# Editing a minibinder against ribosomal protein bL21

A phenylalanine on a β-strand is the landmark of this site on bL21, a protein of the bacterial large ribosomal subunit. Around it lie aliphatic side chains, tyrosines, a glutamine and lysines. The binder is a helical protein of 79 residues. Every structure and outcome here is computed, and none is measured.

Target: MYAVVVTGGKQYKVTEGDVLFVEKLDAEVDAAIELDNVLAISKDNGEFVVGKPVVEGAKVTAKVLKQGKAKKVVVFKYKPKKHYRKKQGHRQPYTKIQIEKINA

Starting binder: DPLRRETLEGLRMMMLENAVFVAKFILDIAKETGSRRTIRIAREAAERLIRRARRQGGPEGRDYIRQLREVLREVRRLQ

The predicted pose of the binder on its target:
Amino acid sequence: MYAVVVTGGKQYKVTEGDVLFVEKLDAEVDAAIELDNVLAISKDNGEFVVGKPVVEGAKVTAKVLKQGKAKKVVVFKYKPKKHYRKKQGHRQPYTKIQIEKINA
Amino acid sequence: DPLRRETLEGLRMMMLENAVFVAKFILDIAKETGSRRTIRIAREAAERLIRRARRQGGPEGRDYIRQLREVLREVRRLQ
């Protein structure tokens, strides 16, 4: 069973057990969370459901594994006389989650 | 009100982006199952979304058209 979910303005295709890095969620490590912006579900019996725009009553449960930050390379658009620094350590927050259950 | 108009335009673009993603998801199902019904649904969704992307216009609309044309190419390979 697969689902399409939206969180943090981004779409993800997920199945139970998947580990994802998503836009930061305000939740504690080990917390259970719900992703209720479900756009579509593909069931194991070959059926699929497409939302209008969301699948009403559908929920995806997940567990927060980690709150972290990733490195981001920042490129300056103009360089008068200064040294160009390609890597300045800007870090993007993320939440690592594991999908537990897709409830259709 | 310029803020209200920008918010509505942003919502419309997000909804188009979501729908294109779902069309690709339906294509994935068609590839996995080989179902002729699912292939037809993927084709029809992509054709409808190309019309929506044309009405949207701009560089984003053109990029979505490119993506949806790729979906149609993939659908043809399955038929």

The binder's second helix lies across the target's strands, and its third helix meets the landmark, target F48. Each variant is made from the best design so far, called the template, and compared with it.

## F25→V

Q: What happens when F25, in the binder's second helix, becomes valine?

A: The variant ranks far lower, and no reliable complex emerges. In the template, F25 lies against target Y2, V4, K13, A40, I41 and S42. Valine is also hydrophobic, but it is probably too short to cover this broad patch as the ring does.

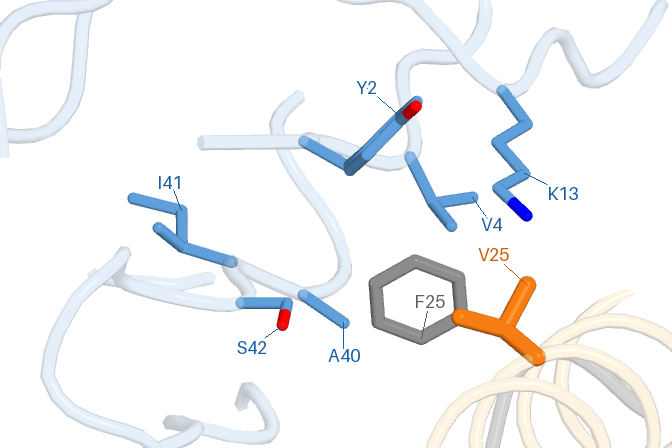
F25→V overlaid on the template's pose by target Y2, V4, K13, A40, I41 and S42, with the old side chain gray, the new one orange and target residues blue. Only one of the repeated predictions is pictured each time, with dashes for its possible hydrogen bonds; the description keeps to bonds found in a majority of the models.

## I26→V

Q: How does valine fare in place of the neighboring I26?

A: It is predicted to bind worse. Isoleucine touches target F48 and V50, whereas valine, one carbon smaller, keeps only F48. The lost reach plausibly leaves this hydrophobic surface less well covered.

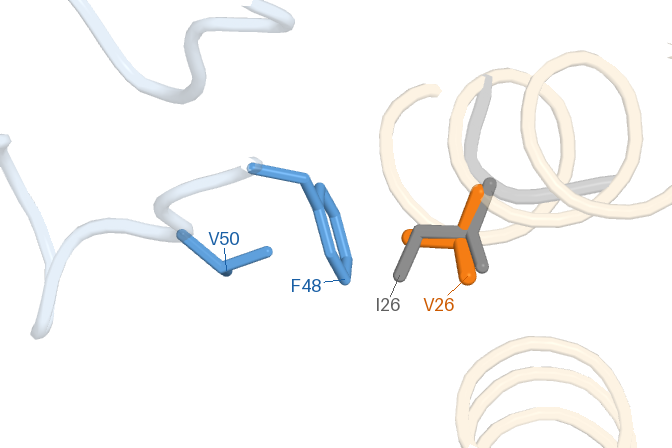
I26→V with target F48 and V50.

## F21→S

Q: What does serine do at binder F21, a turn before F25?

A: The calculation strongly disfavors it and cannot place the binder with confidence. The template's ring rests on target V4, Q11 and Y12. A small, polar serine would leave most of that surface bare.

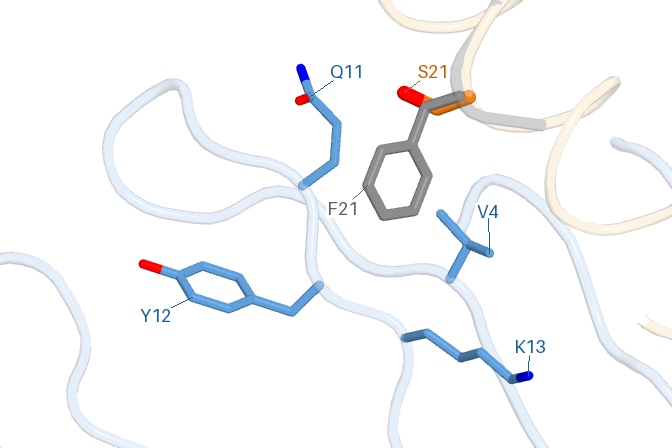
F21→S overlaid on the template's pose, with target V4, Q11, Y12 and K13.

## F21→W

Q: And tryptophan at the same position?

A: This variant also ranks far lower, with its docking uncertain. Tryptophan is aromatic, but its double ring may not fit where phenylalanine meets target V4, Q11 and Y12.

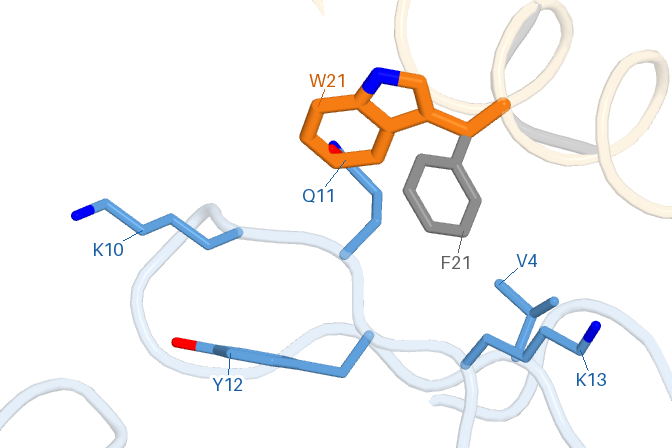
F21→W overlaid on the template's pose, with target V4, K10, Q11, Y12 and K13.

## K24→P

Q: What follows from replacing binder K24 with proline?

A: The edit is predicted to be very harmful, and no dependable binding mode remains. K24 has no steady contact with the target, so the likely cause lies in the backbone. Proline lacks the amide hydrogen a helix needs and could bend the stretch carrying F21 and F25.

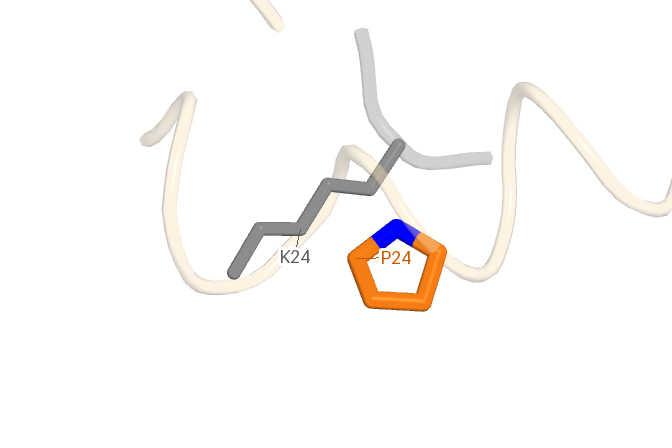
K24→P overlaid on the template's pose, with no target residue close enough to draw.

## D28→L

Q: How does leucine compare with D28, farther along the second helix?

A: It is predicted to bind much more weakly, without a well-defined complex. D28 forms a salt bridge with target K13. Leucine branches at the same point as aspartate but has no charge, so it would leave the lysine without that partner.

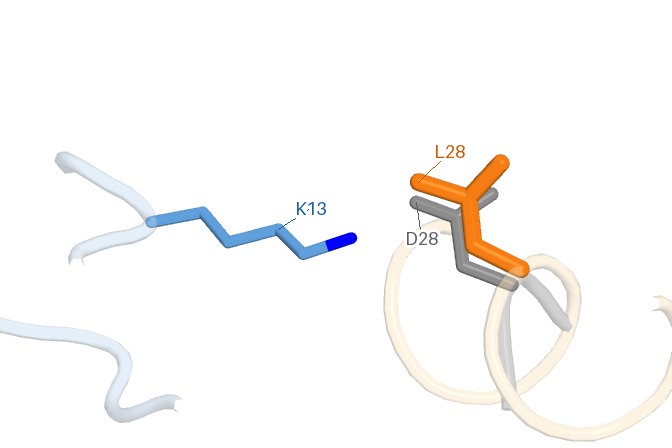
D28→L overlaid on the template's pose, with target K13.

## D28→I

Q: What about isoleucine there?

A: It too ranks far lower, and the binder's position becomes uncertain. Neither hydrophobic replacement can pair with target K13, which suggests that the charge matters here.

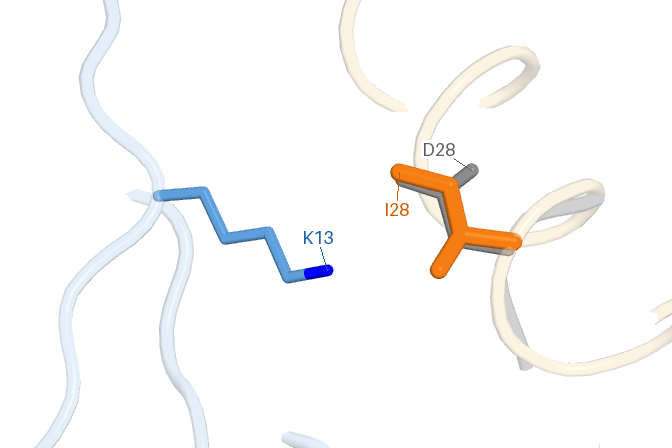
D28→I overlaid on the template's pose, with target K13.

## F21→T

Q: What is the effect of threonine at binder position 21?

A: The variant ranks lower. It still docks, with threonine touching target Q11, but the ring's contacts with V4 and Y12 are gone. Reduced coverage probably explains the drop, though the contacts do not show why threonine does less harm than serine.

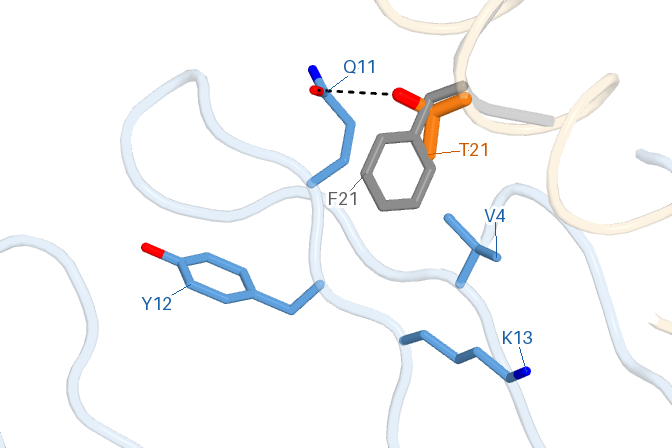
F21→T with target V4, Q11, Y12 and K13.

## F21→L

Q: How does leucine do in place of F21?

A: It is predicted to bind far worse, and the modelled arrangement is unreliable. Leucine keeps the hydrophobic character but lacks a flat face. The surface formed by target V4, Q11 and Y12 seems to select for shape as well.

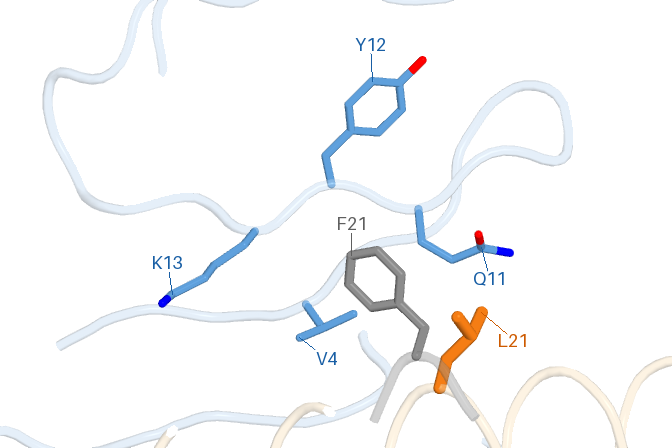
F21→L with target V4, Q11, Y12 and K13.

## E17→Y

Q: What happens when E17, early in the binder's second helix, becomes tyrosine?

A: The edit is strongly disfavored by the calculation, which yields no trustworthy complex. Glutamate lies against target Q11 without a hydrogen bond to it. A bulky, rigid ring may crowd that spot.

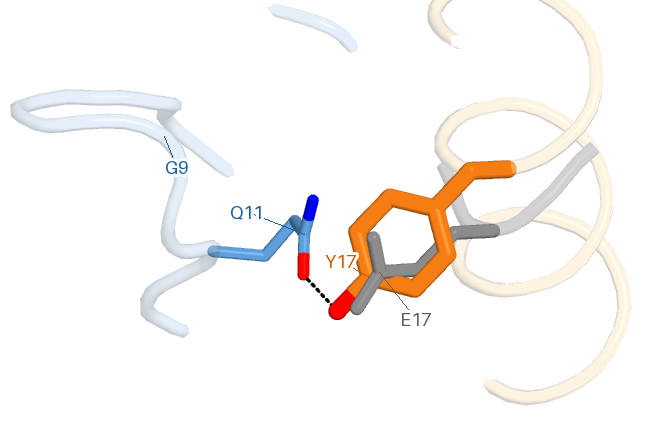
E17→Y with target G9 and Q11.

## F25→Y

Q: What does tyrosine do in place of binder F25?

A: It ranks far lower, with no convincing placement on the target. The only addition is a hydroxyl at the ring's tip. Among the close neighbors of F25, including target V4, A40 and I41, that group may find neither room nor a hydrogen-bond partner.

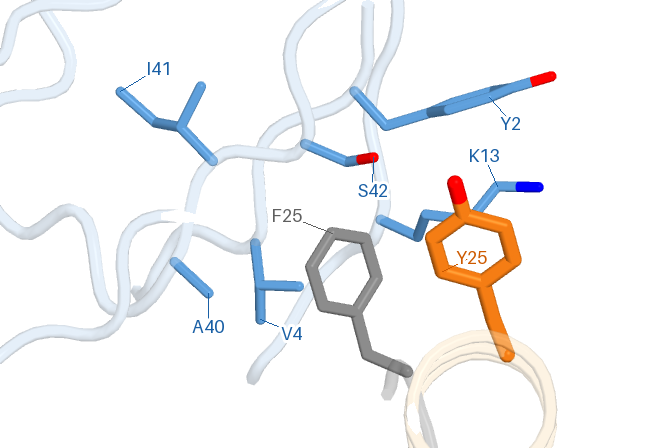
F25→Y with target Y2, V4, K13, A40, I41 and S42.

## E32→Y

Q: How does tyrosine fare at E32, near the end of the binder's second helix?

A: The edit is predicted to be very harmful, leaving the docking in doubt. E32 only grazes target K13, so its contacts do not explain so large a change. Losing a negative charge near the lysine may contribute.

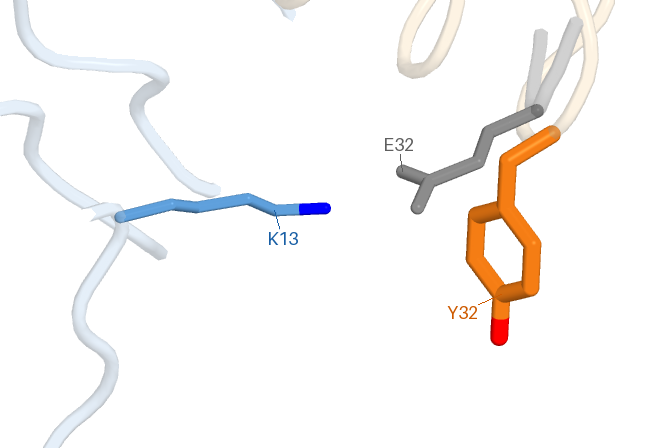
E32→Y with target K13.

## F21→N

Q: What comes of changing binder F21 to asparagine?

A: The variant ranks far lower and has no secure binding mode. Asparagine's amide is flat, but it is small and polar, and is probably a poor substitute for the ring against target V4 and Y12.

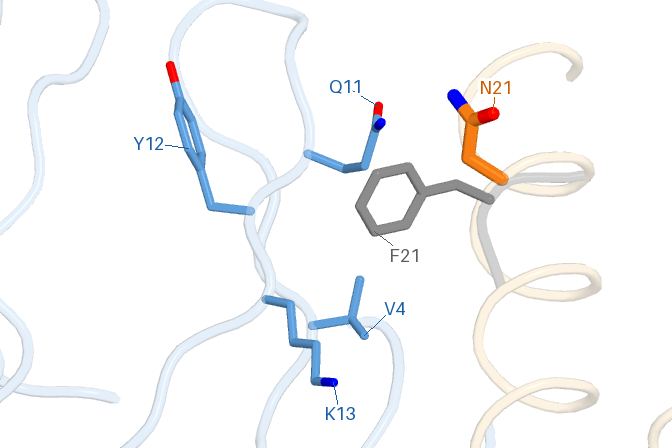
F21→N with target V4, Q11, Y12 and K13.

## F21→E

Q: And glutamate at that position?

A: It is predicted to bind much more weakly, again without a dependable complex. Although target K13 is nearby, the edit removes the ring's packing and would put a charge beside nonpolar V4, where shedding water is likely to be costly.

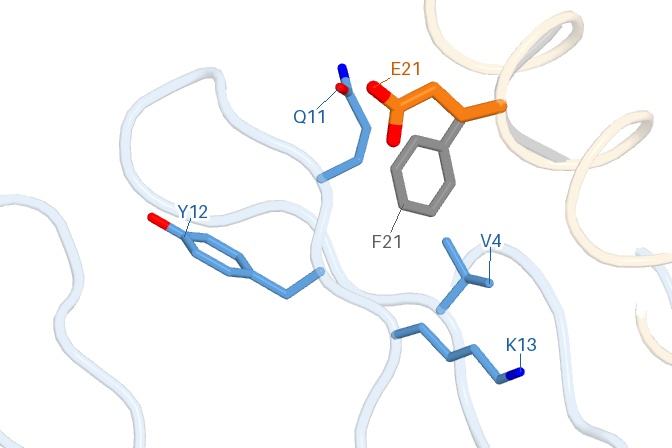
F21→E overlaid on the template's pose, with target V4, Q11, Y12 and K13.

## E17→A

Q: What is the effect of alanine at binder E17?

A: The variant ranks far higher and becomes the template. Glutamate leaned on target Q11, while alanine hardly reaches it. Elsewhere, binder I29 gains a contact with target G46. Together with the tyrosine result, this suggests that a small side chain here lets the helix settle more comfortably. Alanine's preference for helices may also help.

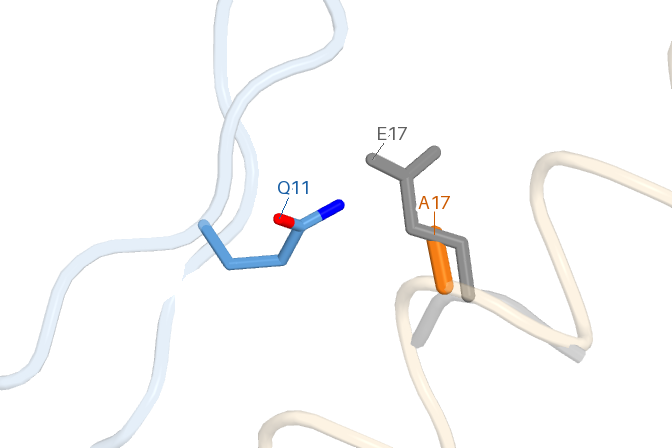
E17→A with target Q11.

## I26→F

Q: With A17 in place, how does phenylalanine do at binder I26?

A: The calculation strongly disfavors it, and the binder finds no clear resting place. Isoleucine fits against target F48 and V50, where a larger ring may push the helix away. Since valine also ranks lower, the position appears tuned to isoleucine's size.

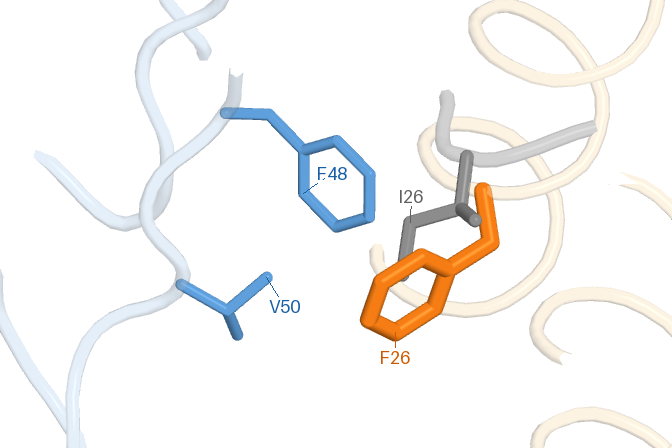
I26→F overlaid on the template's pose, with target F48 and V50.

## F21→M

Q: What does methionine do in place of binder F21?

A: It is predicted to bind far worse, with an unreliable complex. In this template the ring touches target K13 as well as V4, Q11 and Y12. Methionine is hydrophobic and similar in length, but its flexible chain probably cannot reproduce that broad, rigid face.

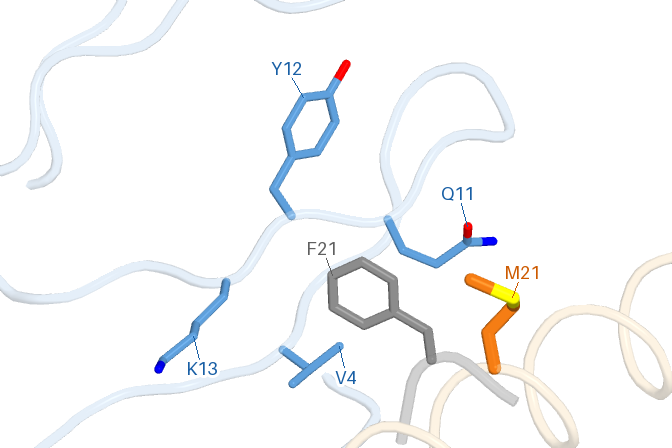
F21→M with target V4, Q11, Y12 and K13.

## F25→E

Q: How does glutamate compare with binder F25?

A: It ranks far lower, and the docking cannot be trusted. The edit would replace the ring with a charge against target Y2, V4, A40 and I41. Any attraction to K13 seems insufficient to make up for the lost packing.

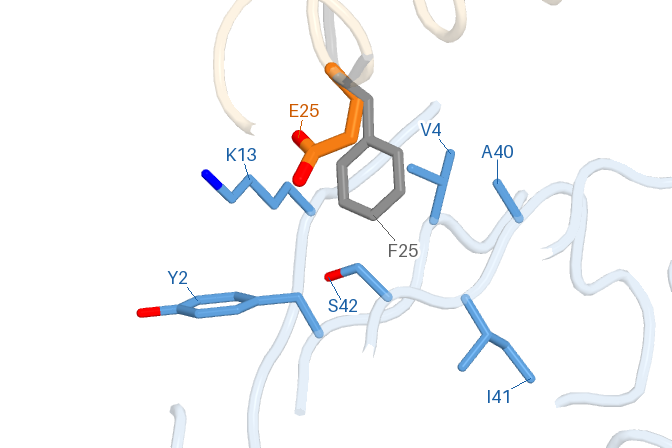
F25→E overlaid on the template's pose, with target Y2, V4, K13, A40, I41 and S42.

## N18→D

Q: What happens when N18, in the binder's second helix, becomes aspartate?

A: The variant is predicted to bind more tightly and becomes the template. Like asparagine, aspartate hydrogen-bonds to target Q11 and rests on L39. The differences appear elsewhere. In the binder's first helix, L3 now meets target F48, T7 meets V50, and E6 forms a salt bridge with K52, while I26 in the second helix loses its contact with V50. The added negative charge may suit this lysine-bearing site, but the local contacts do not explain the shift.

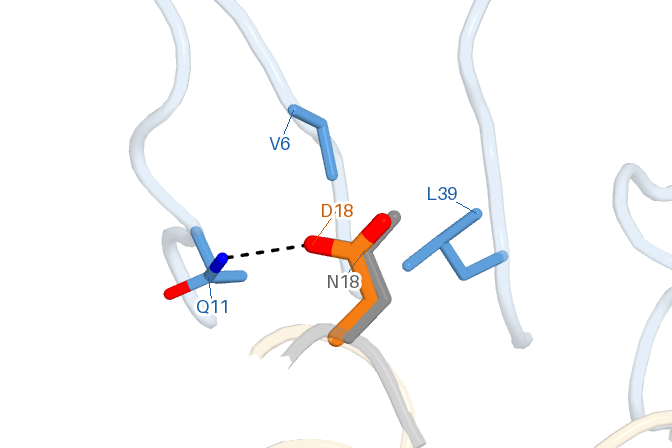
N18→D with target V6, Q11 and L39.

## E17→A with N18→D

The best design carries these two edits. It ranks far higher than the starting binder, and its interface is predicted with confidence.

Final binder: DPLRRETLEGLRMMMLADAVFVAKFILDIAKETGSRRTIRIAREAAERLIRRARRQGGPEGRDYIRQLREVLREVRRLQ

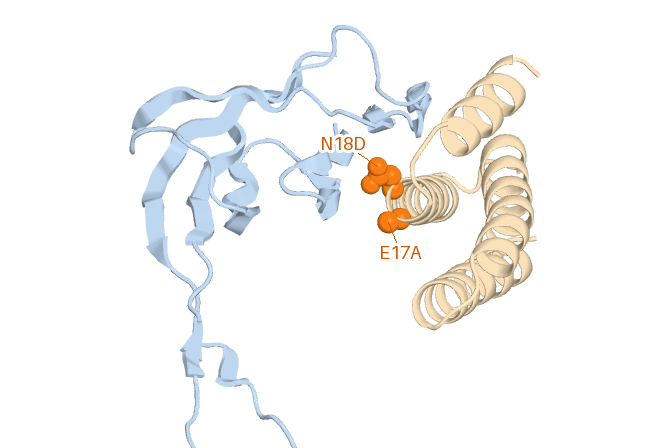
The whole final complex, with the target pale blue, the binder pale orange and the side chains that differ from the start as orange spheres.

## What this target wants from a binder

The predictions favor phenylalanine at binder positions 21 and 25. F21 covers target V4, Q11, Y12 and K13, while F25 spans Y2, V4, K13 and A40 through S42. Every replacement tried ranks lower, even the aromatic ones.

Beside the rings, isoleucine is favored at 26, against target F48. Binder L3, I29, T38 and I41 also surround that landmark, V22 covers target L39, A40 and V50, and M13 and M14 reach target P53, though these positions are untested.

Among the polar contacts, the calculation favors aspartate at 18, bonded to target Q11, and at 28, paired with K13. Binder E6 adds a modelled salt bridge to K52. Position 17 does best with a small alanine.

The changes to avoid, by these predictions, are any swap of either phenylalanine, a smaller or larger residue at 26, hydrophobic replacements for D28, tyrosine at 17 or 32, and proline within the second helix.